# Tuning an antibody against a DUF4288 domain-containing protein

The target is a DUF4288 domain-containing protein from Actinomycetota, possibly a single domain of it.

Target sequence: MSALSASVYRVTVRGRFRNLTEQAQRYLAGAQAEHDIFRSAYTEEGTFTYDERIQFFNLRYEVRAVDAAAAEATGQSEAELFLRTMGFGYDRLTVQVVDVSAIWDDVERRR

Starting antibody Fv, with heavy (H:) and light (L:) chains each numbered sequentially: VH: QITLKESGPTLVKPTQTLTLTCTFSGFSINSPLIVLSWIRQPPGKALEWLASIFGIFPNEYNPSLKSRLTVTKDTSKNQVVLTMTNMDPVDTATYYCARSRFGGFDYWGQGTLVTVSS VL: DIQMTQSPSSLSTSVGDRVTITCRASQDISNFLAWYQQKPGKAPKLLIYDASKLQSGVASRFSGSGSGTDFTFTISSLQPEDVATYFCQQYYNRRWTFGQGTKLEIK

The predicted pose of the binder on its target:
């Protein structure tokens, strides 16, 4: 039974790389083209992109949450877990949240 | 629709090599934001982690089983393969594949019971 | 490696009762802990992650608390469908370990 009260949010987490491990640097340098192809997408698992000089990154999530604050917290938590696990050091994160439920509501109404 | 499904033999003789395949749907296994793991559970016993694929890092293996385990991925088929050598009756268990986004395992396959018996 | 010790190993209570299960880690794991429900013949189902956060689609009667080494899982009002084995799992490091489980029965 789908008694959903959650809205759909696009969450962008941005940061600067810092103190990357040697293995992380090798991956990022070698995989850059694959991350360019998908950099605008918002996905449930997250979409990871970064610039040519490997200085700045974005993580883009599609998040279902009760409000924007919850979506922000979810996106930040997911990003921090990813960065910690991969050894991608960073010095700060900024988070942008956009409510896209209006697009979702239009789809529902067309039934 | 994220789904994981284990496939492979259900009966293996001692000393043989087990090969299990996990087929994934609904997401790309090539994403660095996804950890793909094999976990087993002997009947009535605790879960035991076997191996993980961490996109950019060397595969991780349970240290007590490392010499017997190999995990690989085939991105063209969206599959992960577990190979476990020198099977013994103590290895009888349900084998699961599972997905994590660096927290708990949010998606699991249905599991496949592998019996090791002469 | 990080050992996860659960208690009790089994538990029998009545519908409507509050259920409490504990998990202890052999070292500080911050809040990197998950709780699972597993019914016979089924794969585990994630209920709680980051020690206290409810997974999407999970009933609000389930909750978790704790940090460091001591963690608690609670069912506020036991329902018949909650008969299962419950276990914790740490993900503080990349060598995942699981608690031995708590078998929950009714009556």
């Amino acid at each position: 039974m789908s008694a959903l009260s959650a809205s759909v949010y696009r969450v962008t987490v941005r940061g600067r790389f810092r103190n990357l491990t040697e293995q992380a640097q090798r991956y990022l340098a070698g995989a850059q083209a694959e991350h360019d192809i998908f950099r605008s997408a918002y996905t449930e698992e997250g979409t990871f992109t970064y610039d040519e000089r490997i200085q700045f990154f974005n993580l883009r999530y599609e998040v279902r949450a009760v409000d924007a604050a919850a979506a922000e917290a979810t996106g930040q938590s997911e990003a921090e877990l990813f960065l910690r696990t991969m050894g991608f050091g960073y010095d700060r994160l900024t988070v942008q949240v956009v409510d896209v439920s209006a697009i979702w509501d239009d789809v529902e109404r067309r039934r | 629709q994220i789904t994981l499904k284990e496939s492979g033999p259900t009966l293996v003789k001692p000393t043989q090599t087990l090969t299990l395949t996990c087929t994934f749907s609904g997401f790309s296994i090539n994403s660095p934001l996804i950890v793909l793991s094999w976990i087993r559970q002997p009947p009535g016993k605790a879960l035991e982690w076997l191996a993980s694929i961490f996109g950019i890092f060397p595969n991780e293996y349970n240290p007590s089983l490392k010499s017997r385990l190999t995990v690989t991925k085939d991105t063209s088929k969206n599959q992960v393969v577990l190979t476990m050598t020198n099977m013994d009756p103590v290895d009888t268990a349900t084998y699961y594949c599972a997905r994590s986004r660096f927290g708990g395992f949010d998606y699991w396959g249905q599991g496949t019971l592998v019996t090791v018996s002469s | 490696d990080i050992q996860m010790t659960q208690s009790p190993s089994s538990l029998s209570t009545s519908v409507g009762d509050r259920v409490t299960i504990t998990c202890r880690a052999s070292q500080d794991i911050s809040n990197f802990l998950a709780w699972y429900q597993q019914k016979p013949g089924k794969a585990p189902k994630l209920l709680i992650y980051d020690a206290s956060k409810l997974q999407s689609g999970v009933a609000s009667r389930f909750s978790g608390s704790g940090s460091g080494t001591d963690f608690t899982f609670t069912i506020s009002s036991l329902q018949p469908e909650d008969v299962a084995t419950y276990f914790c799992q740490q993900y503080y490091n990349r060598r995942w370990t699981f608690g031995q489980g708590t078998k929950l029965e009714i009556k």

Every structure and binding verdict here comes from computation, not laboratory measurement.

## 1. What does H:Phe27Tyr do in CDR-H1?

Prediction: Affinity is expected to be lower than for the starting design, our first parent sequence.

H:Phe27 only grazes target Glu45, and tyrosine adds just a hydroxyl. The variant cannot be placed reliably on the target, and so faint an original contact does not explain the loss.

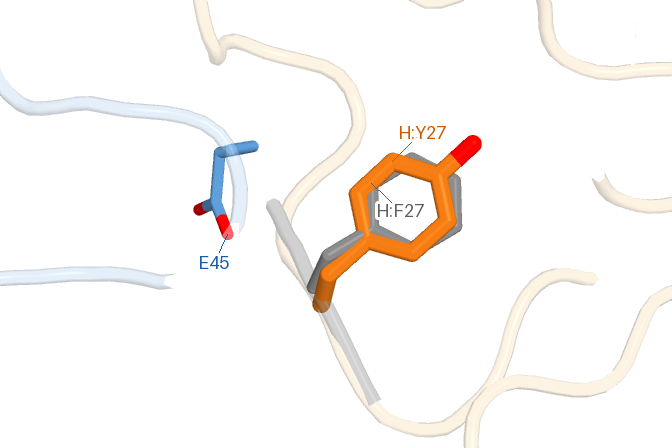
H:Phe27Tyr overlaid on the parent's pose, with the old side chain gray, the new one orange and target Glu45 blue. Dashes in these pictures mark polar contacts in a single prediction; some don't hold up in repeat predictions, and the text doesn't count them.

## 2. How does H:Phe57Met fare in CDR-H2?

Prediction: Predicted affinity is about the same, so the parent sequence stays.

Phenylalanine rests against target Gln23 and Met86, while methionine meets Met86 and Phe88. Elsewhere, H:Arg99 and H:Arg101 lose their salt bridges to target Glu44, but H:Asp106 no longer sits near that like charge. These changes may cancel out.

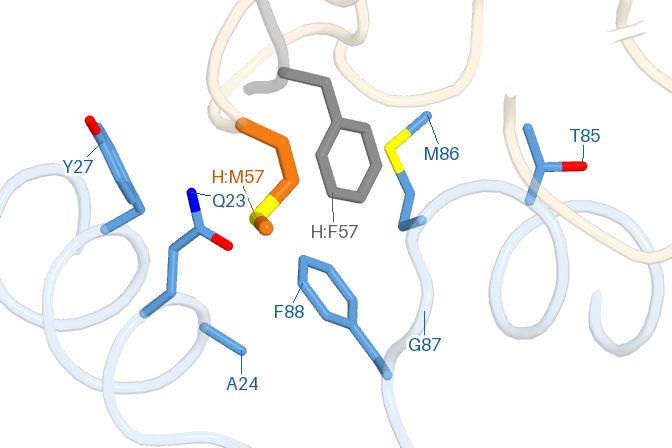
H:Phe57Met among target Gln23, Tyr27, Met86 and Phe88.

## 3. What follows from L:Tyr91Gly in CDR-L3?

Prediction: The variant has lower predicted affinity.

L:Tyr91 hardly reaches target Arg84, yet with glycine the binding mode becomes uncertain. Glycine removes the ring and frees the backbone, so the tyrosine may help hold the loop in shape.

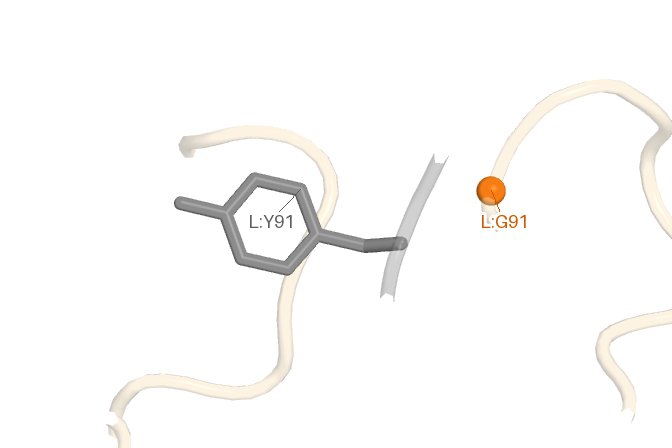
L:Tyr91Gly, with no target residue close enough to draw.

## 4. What happens with H:Arg101Tyr in CDR-H3?

Prediction: Predicted affinity is lower.

H:Arg101 forms salt bridges with target Glu44 and Glu78, hydrogen-bonds to the Glu44 backbone and lies against Glu45. No dependable pose emerges for tyrosine, but removing a positive charge from this acidic patch is a likely cause.

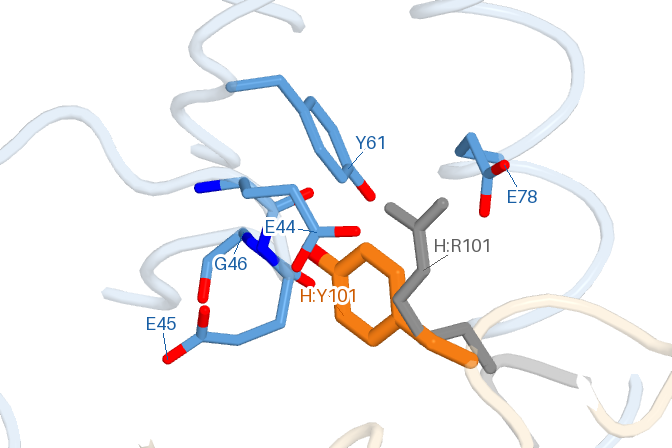
H:Arg101Tyr overlaid on the parent's pose, near target Glu44, Glu45 and Glu78.

## 5. How does H:Leu33Phe affect CDR-H1?

Prediction: This mutation lowers predicted affinity.

H:Leu33 nestles against target Gly46, Leu59, Tyr61 and Phe82, a largely hydrophobic pocket. Phenylalanine is also hydrophobic, but its broad, rigid ring may fit less well. Its placement is too uncertain to confirm that.

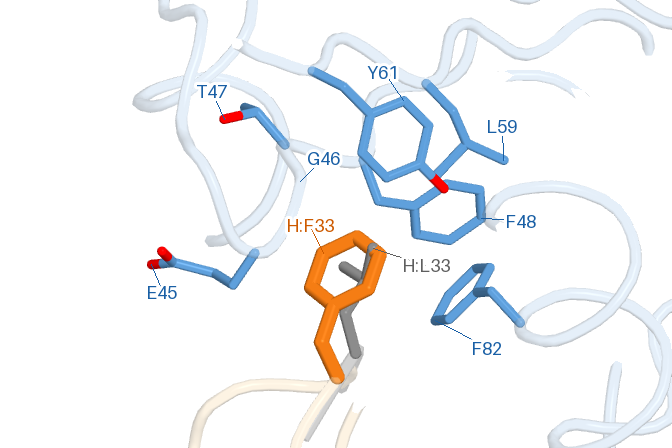
H:Leu33Phe with target Gly46, Leu59, Tyr61 and Phe82.

## 6. What is the effect of L:Arg94Asn in CDR-L3?

Prediction: Computed affinity comes out lower.

L:Arg94 donates a hydrogen bond to the backbone of target Thr85. Asparagine can donate too, but may be too short to reach. The variant yields no trustworthy structure in which to check.

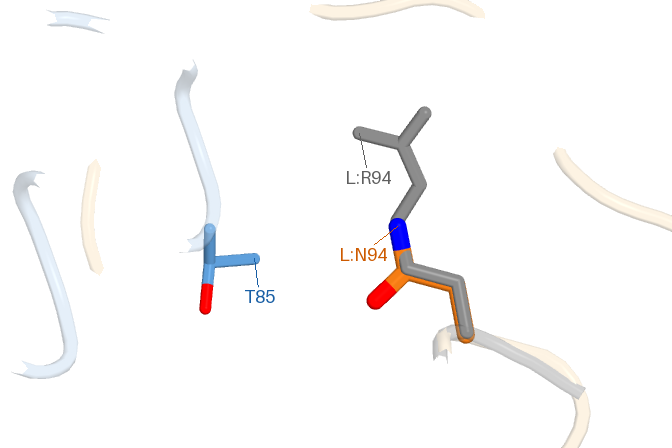
L:Arg94Asn overlaid on the parent's pose, beside target Thr85.

## 7. What does H:Phe54Trp change in CDR-H2?

Prediction: Tryptophan gives lower predicted affinity.

H:Phe54 leans on Thr85 in a target helix. The larger indole might crowd that helix or the neighbouring antibody loops, although the variant's geometry remains unresolved.

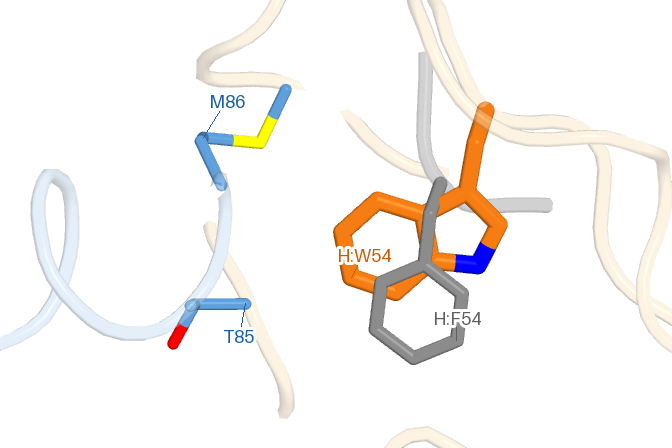
H:Phe54Trp next to target Thr85 and Met86.

## 8. How does H:Phe57Tyr in CDR-H2 compare?

Prediction: Predicted affinity is essentially unchanged, and the mutation is not kept.

Tyrosine retains the contact with target Met86 but leaves Gln23. H:Leu33 picks up target Thr47 and Phe48, while H:Ile56 trades Tyr27 and Met86 for Ala31. Together with the methionine result, this suggests that H:57 accepts various large, mostly nonpolar side chains in this parent.

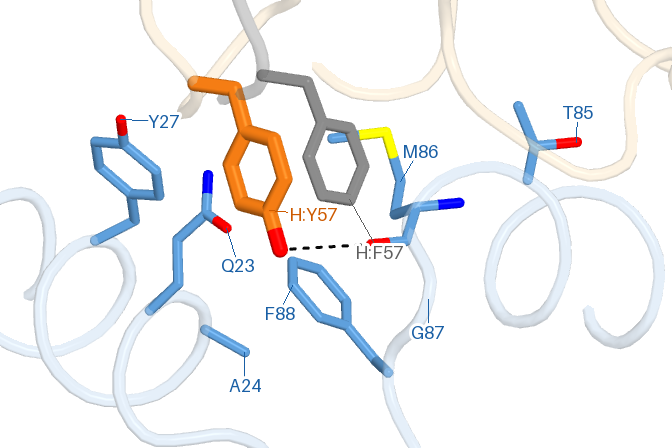
H:Phe57Tyr among target Gln23, Tyr27, Met86 and Phe88.

## 9. What does L:Phe32Tyr do in CDR-L1?

Prediction: Predicted affinity is higher, and L:Phe32Tyr joins the parent sequence.

Both rings lie against target Leu81 and Arg84, so the contact changes are elsewhere. H:Leu33 gains target Thr47 and Phe48 while losing Tyr61, H:Phe54 takes over Met86 from H:Ile56, and H:Phe57 leaves Gln23.

A hydroxyl may suit the polar surroundings of Arg84 while the ring still covers Leu81. No new hydrogen bond appears, however, so the contacts offer no clear explanation.

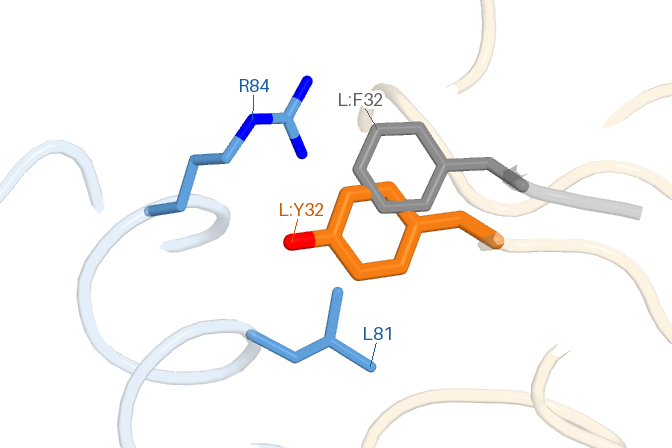
L:Phe32Tyr beside target Leu81 and Arg84.

## 10. How does H:Leu33Phe fare alongside L:Tyr32?

Prediction: Against the updated parent sequence, predicted affinity is lower.

The leucine now touches target Glu45, Gly46, Thr47, Phe48, Leu59 and Phe82. Phenylalanine again produces no convincing arrangement, consistent with a pocket that prefers leucine's shape.

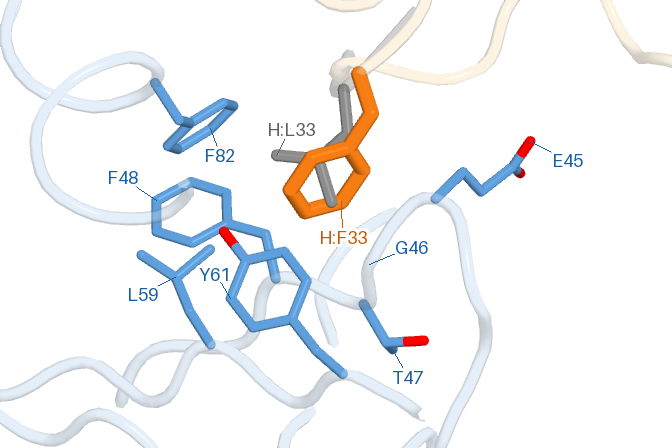
H:Leu33Phe with target Gly46, Thr47, Phe48, Leu59 and Phe82.

## 11. What happens with H:Ile56Phe in CDR-H2?

Prediction: The variant has higher predicted affinity and becomes the parent sequence, retaining L:Tyr32.

Isoleucine reaches only target Ala31. Phenylalanine keeps that contact and extends along the same helical face to Tyr27, Leu28 and His35. The larger ring probably buries nonpolar and aromatic surface that isoleucine covers poorly.

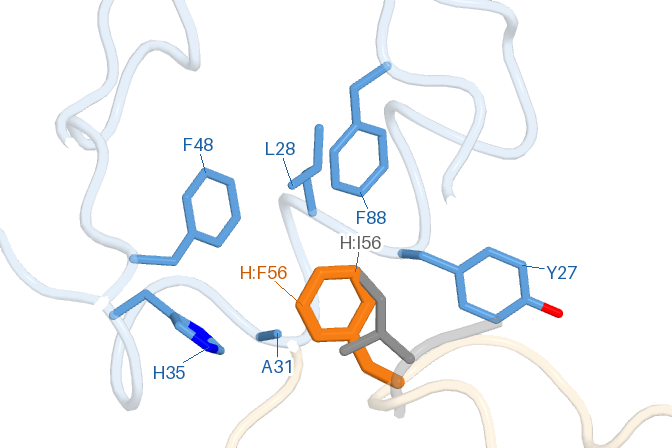
H:Ile56Phe with target Tyr27, Leu28, Ala31 and His35.

## 12. What follows from H:Leu33Val in CDR-H1?

Prediction: Predicted affinity is far lower.

In this parent, leucine spans target Gly46, Thr47, Phe48, Leu59 and Phe82. Valine is shorter and branches closer to the backbone, so it probably leaves the pocket underfilled. Its own contacts cannot be assigned with confidence.

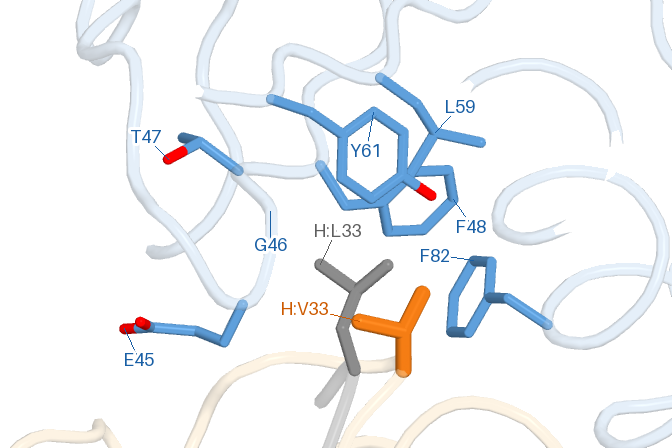
H:Leu33Val overlaid on the parent's pose, near target Gly46, Phe48, Leu59 and Phe82.

## 13. How does H:Leu33Phe fare alongside H:Phe56 and L:Tyr32?

Prediction: Once more, predicted affinity is lower.

This time the ring can be placed. It keeps leucine's partners and adds target Glu45 and Tyr61. Hydrogen bonds form from H:Ser31 to target Glu45 and between L:Asp50 and target Ser77, and H:Pro32 meets Phe82. Meanwhile, H:Ile34 loses Glu45 and H:Phe57 loses Tyr27.

The added contacts do not account for the decline. Accommodating the ring may strain the interface, a reminder that touching more of the target need not mean fitting it better.

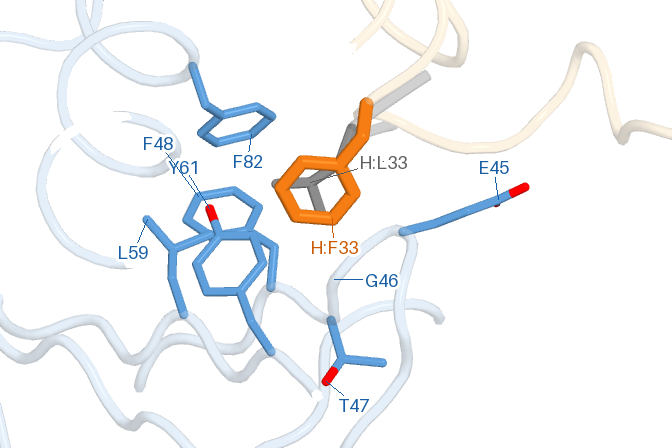
H:Leu33Phe with target Glu45, Phe48, Leu59, Tyr61 and Phe82.

## 14. What is the effect of L:Tyr91Glu in CDR-L3?

Prediction: Glutamate leaves predicted affinity far lower.

L:Tyr91 now rests on target Leu81. The variant has no well-defined pose, but burying a charge beside leucine would probably be costly, even with Arg84 nearby. Both glycine and glutamate remove the ring, suggesting that its bulk matters here.

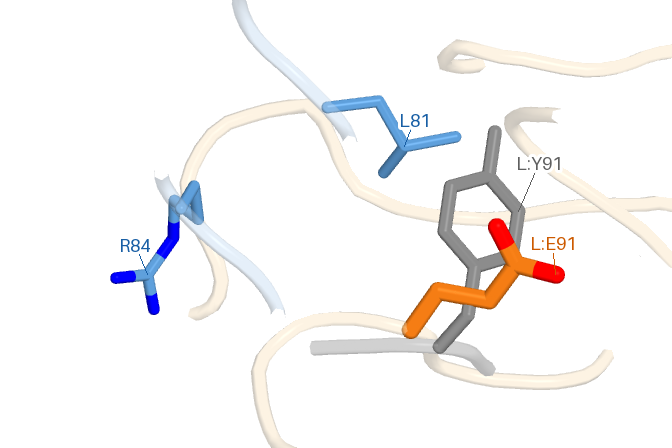
L:Tyr91Glu near target Leu81 and Arg84.

## 15. What does H:Phe102Leu change in CDR-H3?

Prediction: Modelled affinity is lower than the parent's.

Phenylalanine sits against target Leu81, whereas leucine only brushes Glu78 and Leu81. Elsewhere, H:Phe56 gains target Phe48 and Met86, while H:Leu33 loses Thr47 and H:Phe57 loses Phe88. The smaller side chain seems unable to cover this helix as the ring does.

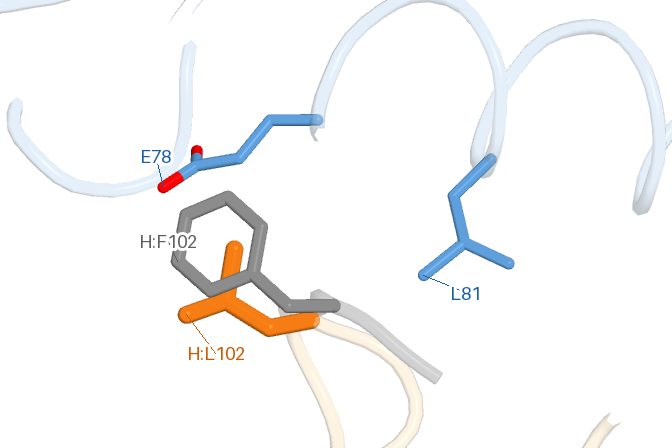
H:Phe102Leu beside target Glu78 and Leu81.

## 16. How does L:Arg94Leu in CDR-L3 compare?

Prediction: Affinity is predicted to be much lower.

Here the arginine both lies against target Thr85 and hydrogen-bonds to its backbone. Leucine's side chain cannot make that bond, and the variant's position on the target is unclear. With asparagine also disfavored, the site appears to want length and a hydrogen-bond donor together.

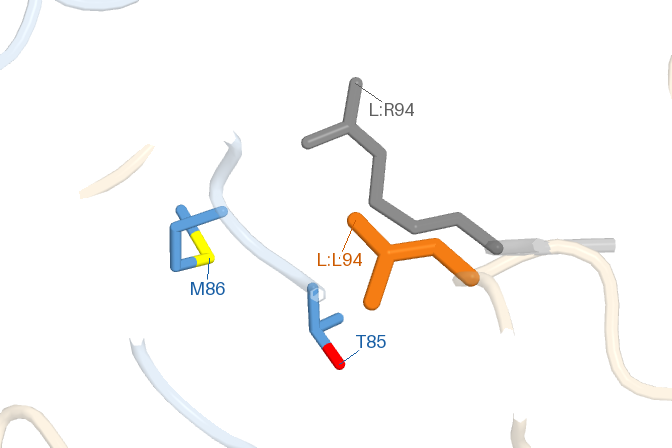
L:Arg94Leu next to target Thr85 and Met86.

## 17. What does H:Ser31Ala do in CDR-H1?

Prediction: Predicted affinity is far higher, and H:Ser31Ala is carried into the parent sequence.

Serine only skims target Glu45 and Gly46, and alanine makes no consistent target contact. The main changes are in CDR-H2, where H:Phe57 gains target Leu28, Ala31 and His35. At the same time, H:Phe56 gives up Ala31 and H:Pro32 leaves His35.

The benefit therefore looks indirect. Removing the hydroxyl may let the neighbouring loops settle differently, seating H:Phe57 more fully against the helix.

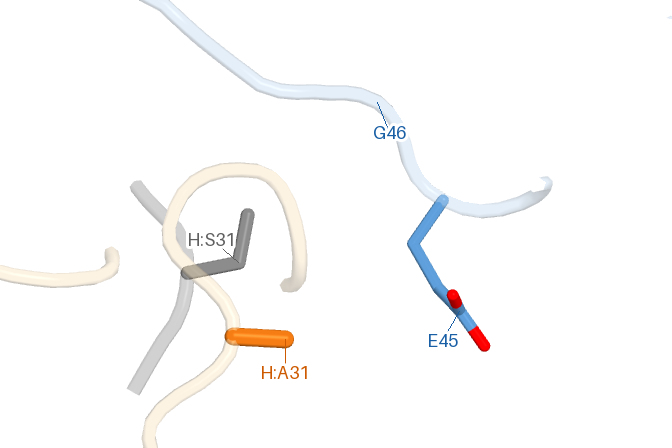
H:Ser31Ala near target Glu45 and Gly46.

## 18. What happens with H:Phe56Lys in CDR-H2?

Prediction: The variant has far lower predicted affinity, so the parent sequence stands.

H:Phe56 now lies against target Glu34 and His35. Lysine keeps only Glu34, without forming a salt bridge. A new hydrogen bond between the L:Tyr91 backbone and target Arg84 apparently cannot compensate. Aromatic packing against His35 seems more valuable than a positive charge near Glu34.

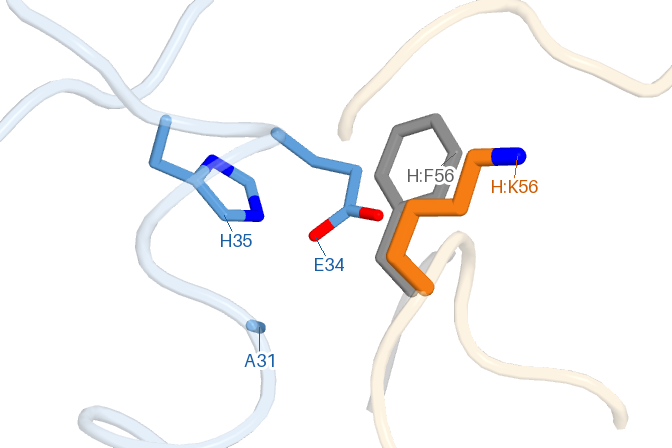
H:Phe56Lys with target Ala31, Glu34 and His35.

## What does this target want from a binder?

The best design combines L:Phe32Tyr + H:Ile56Phe + H:Ser31Ala. Its predicted affinity is far higher than the starting design's, and its interface is modelled with confidence.

Final sequence: VH: QITLKESGPTLVKPTQTLTLTCTFSGFSINAPLIVLSWIRQPPGKALEWLASIFGFFPNEYNPSLKSRLTVTKDTSKNQVVLTMTNMDPVDTATYYCARSRFGGFDYWGQGTLVTVSS VL: DIQMTQSPSSLSTSVGDRVTITCRASQDISNYLAWYQQKPGKAPKLLIYDASKLQSGVASRFSGSGSGTDFTFTISSLQPEDVATYFCQQYYNRRWTFGQGTKLEIK

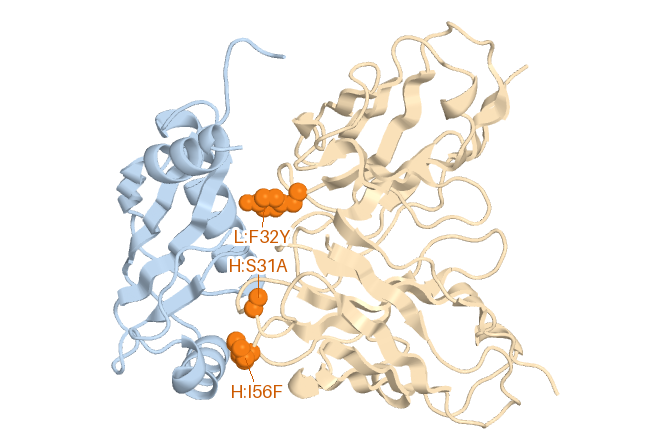
The final complex, with the target pale blue, the binder pale orange and the side chains from L:Phe32Tyr + H:Ile56Phe + H:Ser31Ala as orange spheres.

The predictions favor a closely fitted hydrophobic centre, with leucine at H:33 in the pocket lined by target Phe48, Leu59, Tyr61 and Phe82. Nearby, they prefer alanine to serine at H:31, probably for its influence on loop packing.

Over the target's helices, they favor aromatic rings. H:Phe56 covers Glu34 and His35, while H:Phe57 spans from Tyr27 and His35 to Phe82 and Phe88. Methionine and tyrosine are tolerated at H:57 in the starting design but are untested in this broader role. H:Phe54, H:Phe102, L:Tyr32 and L:Tyr91 share the target stretch from Leu81 to Met86.

At the polar sites, the predictions favor arginine. H:Arg101 pairs with target Glu78 and the Glu44 backbone, and L:Arg94 reaches the Thr85 backbone. H:Arg99, which is never varied, forms a salt bridge with target Glu45.

They argue against shrinking or enlarging H:Leu33, replacing H:Arg101 or L:Arg94 with neutral residues, and giving up the rings at H:56, H:102 or L:91, especially for a charge at H:56 or L:91. Added bulk is no general remedy either, since tryptophan at H:54 and tyrosine at H:27 both lower predicted affinity.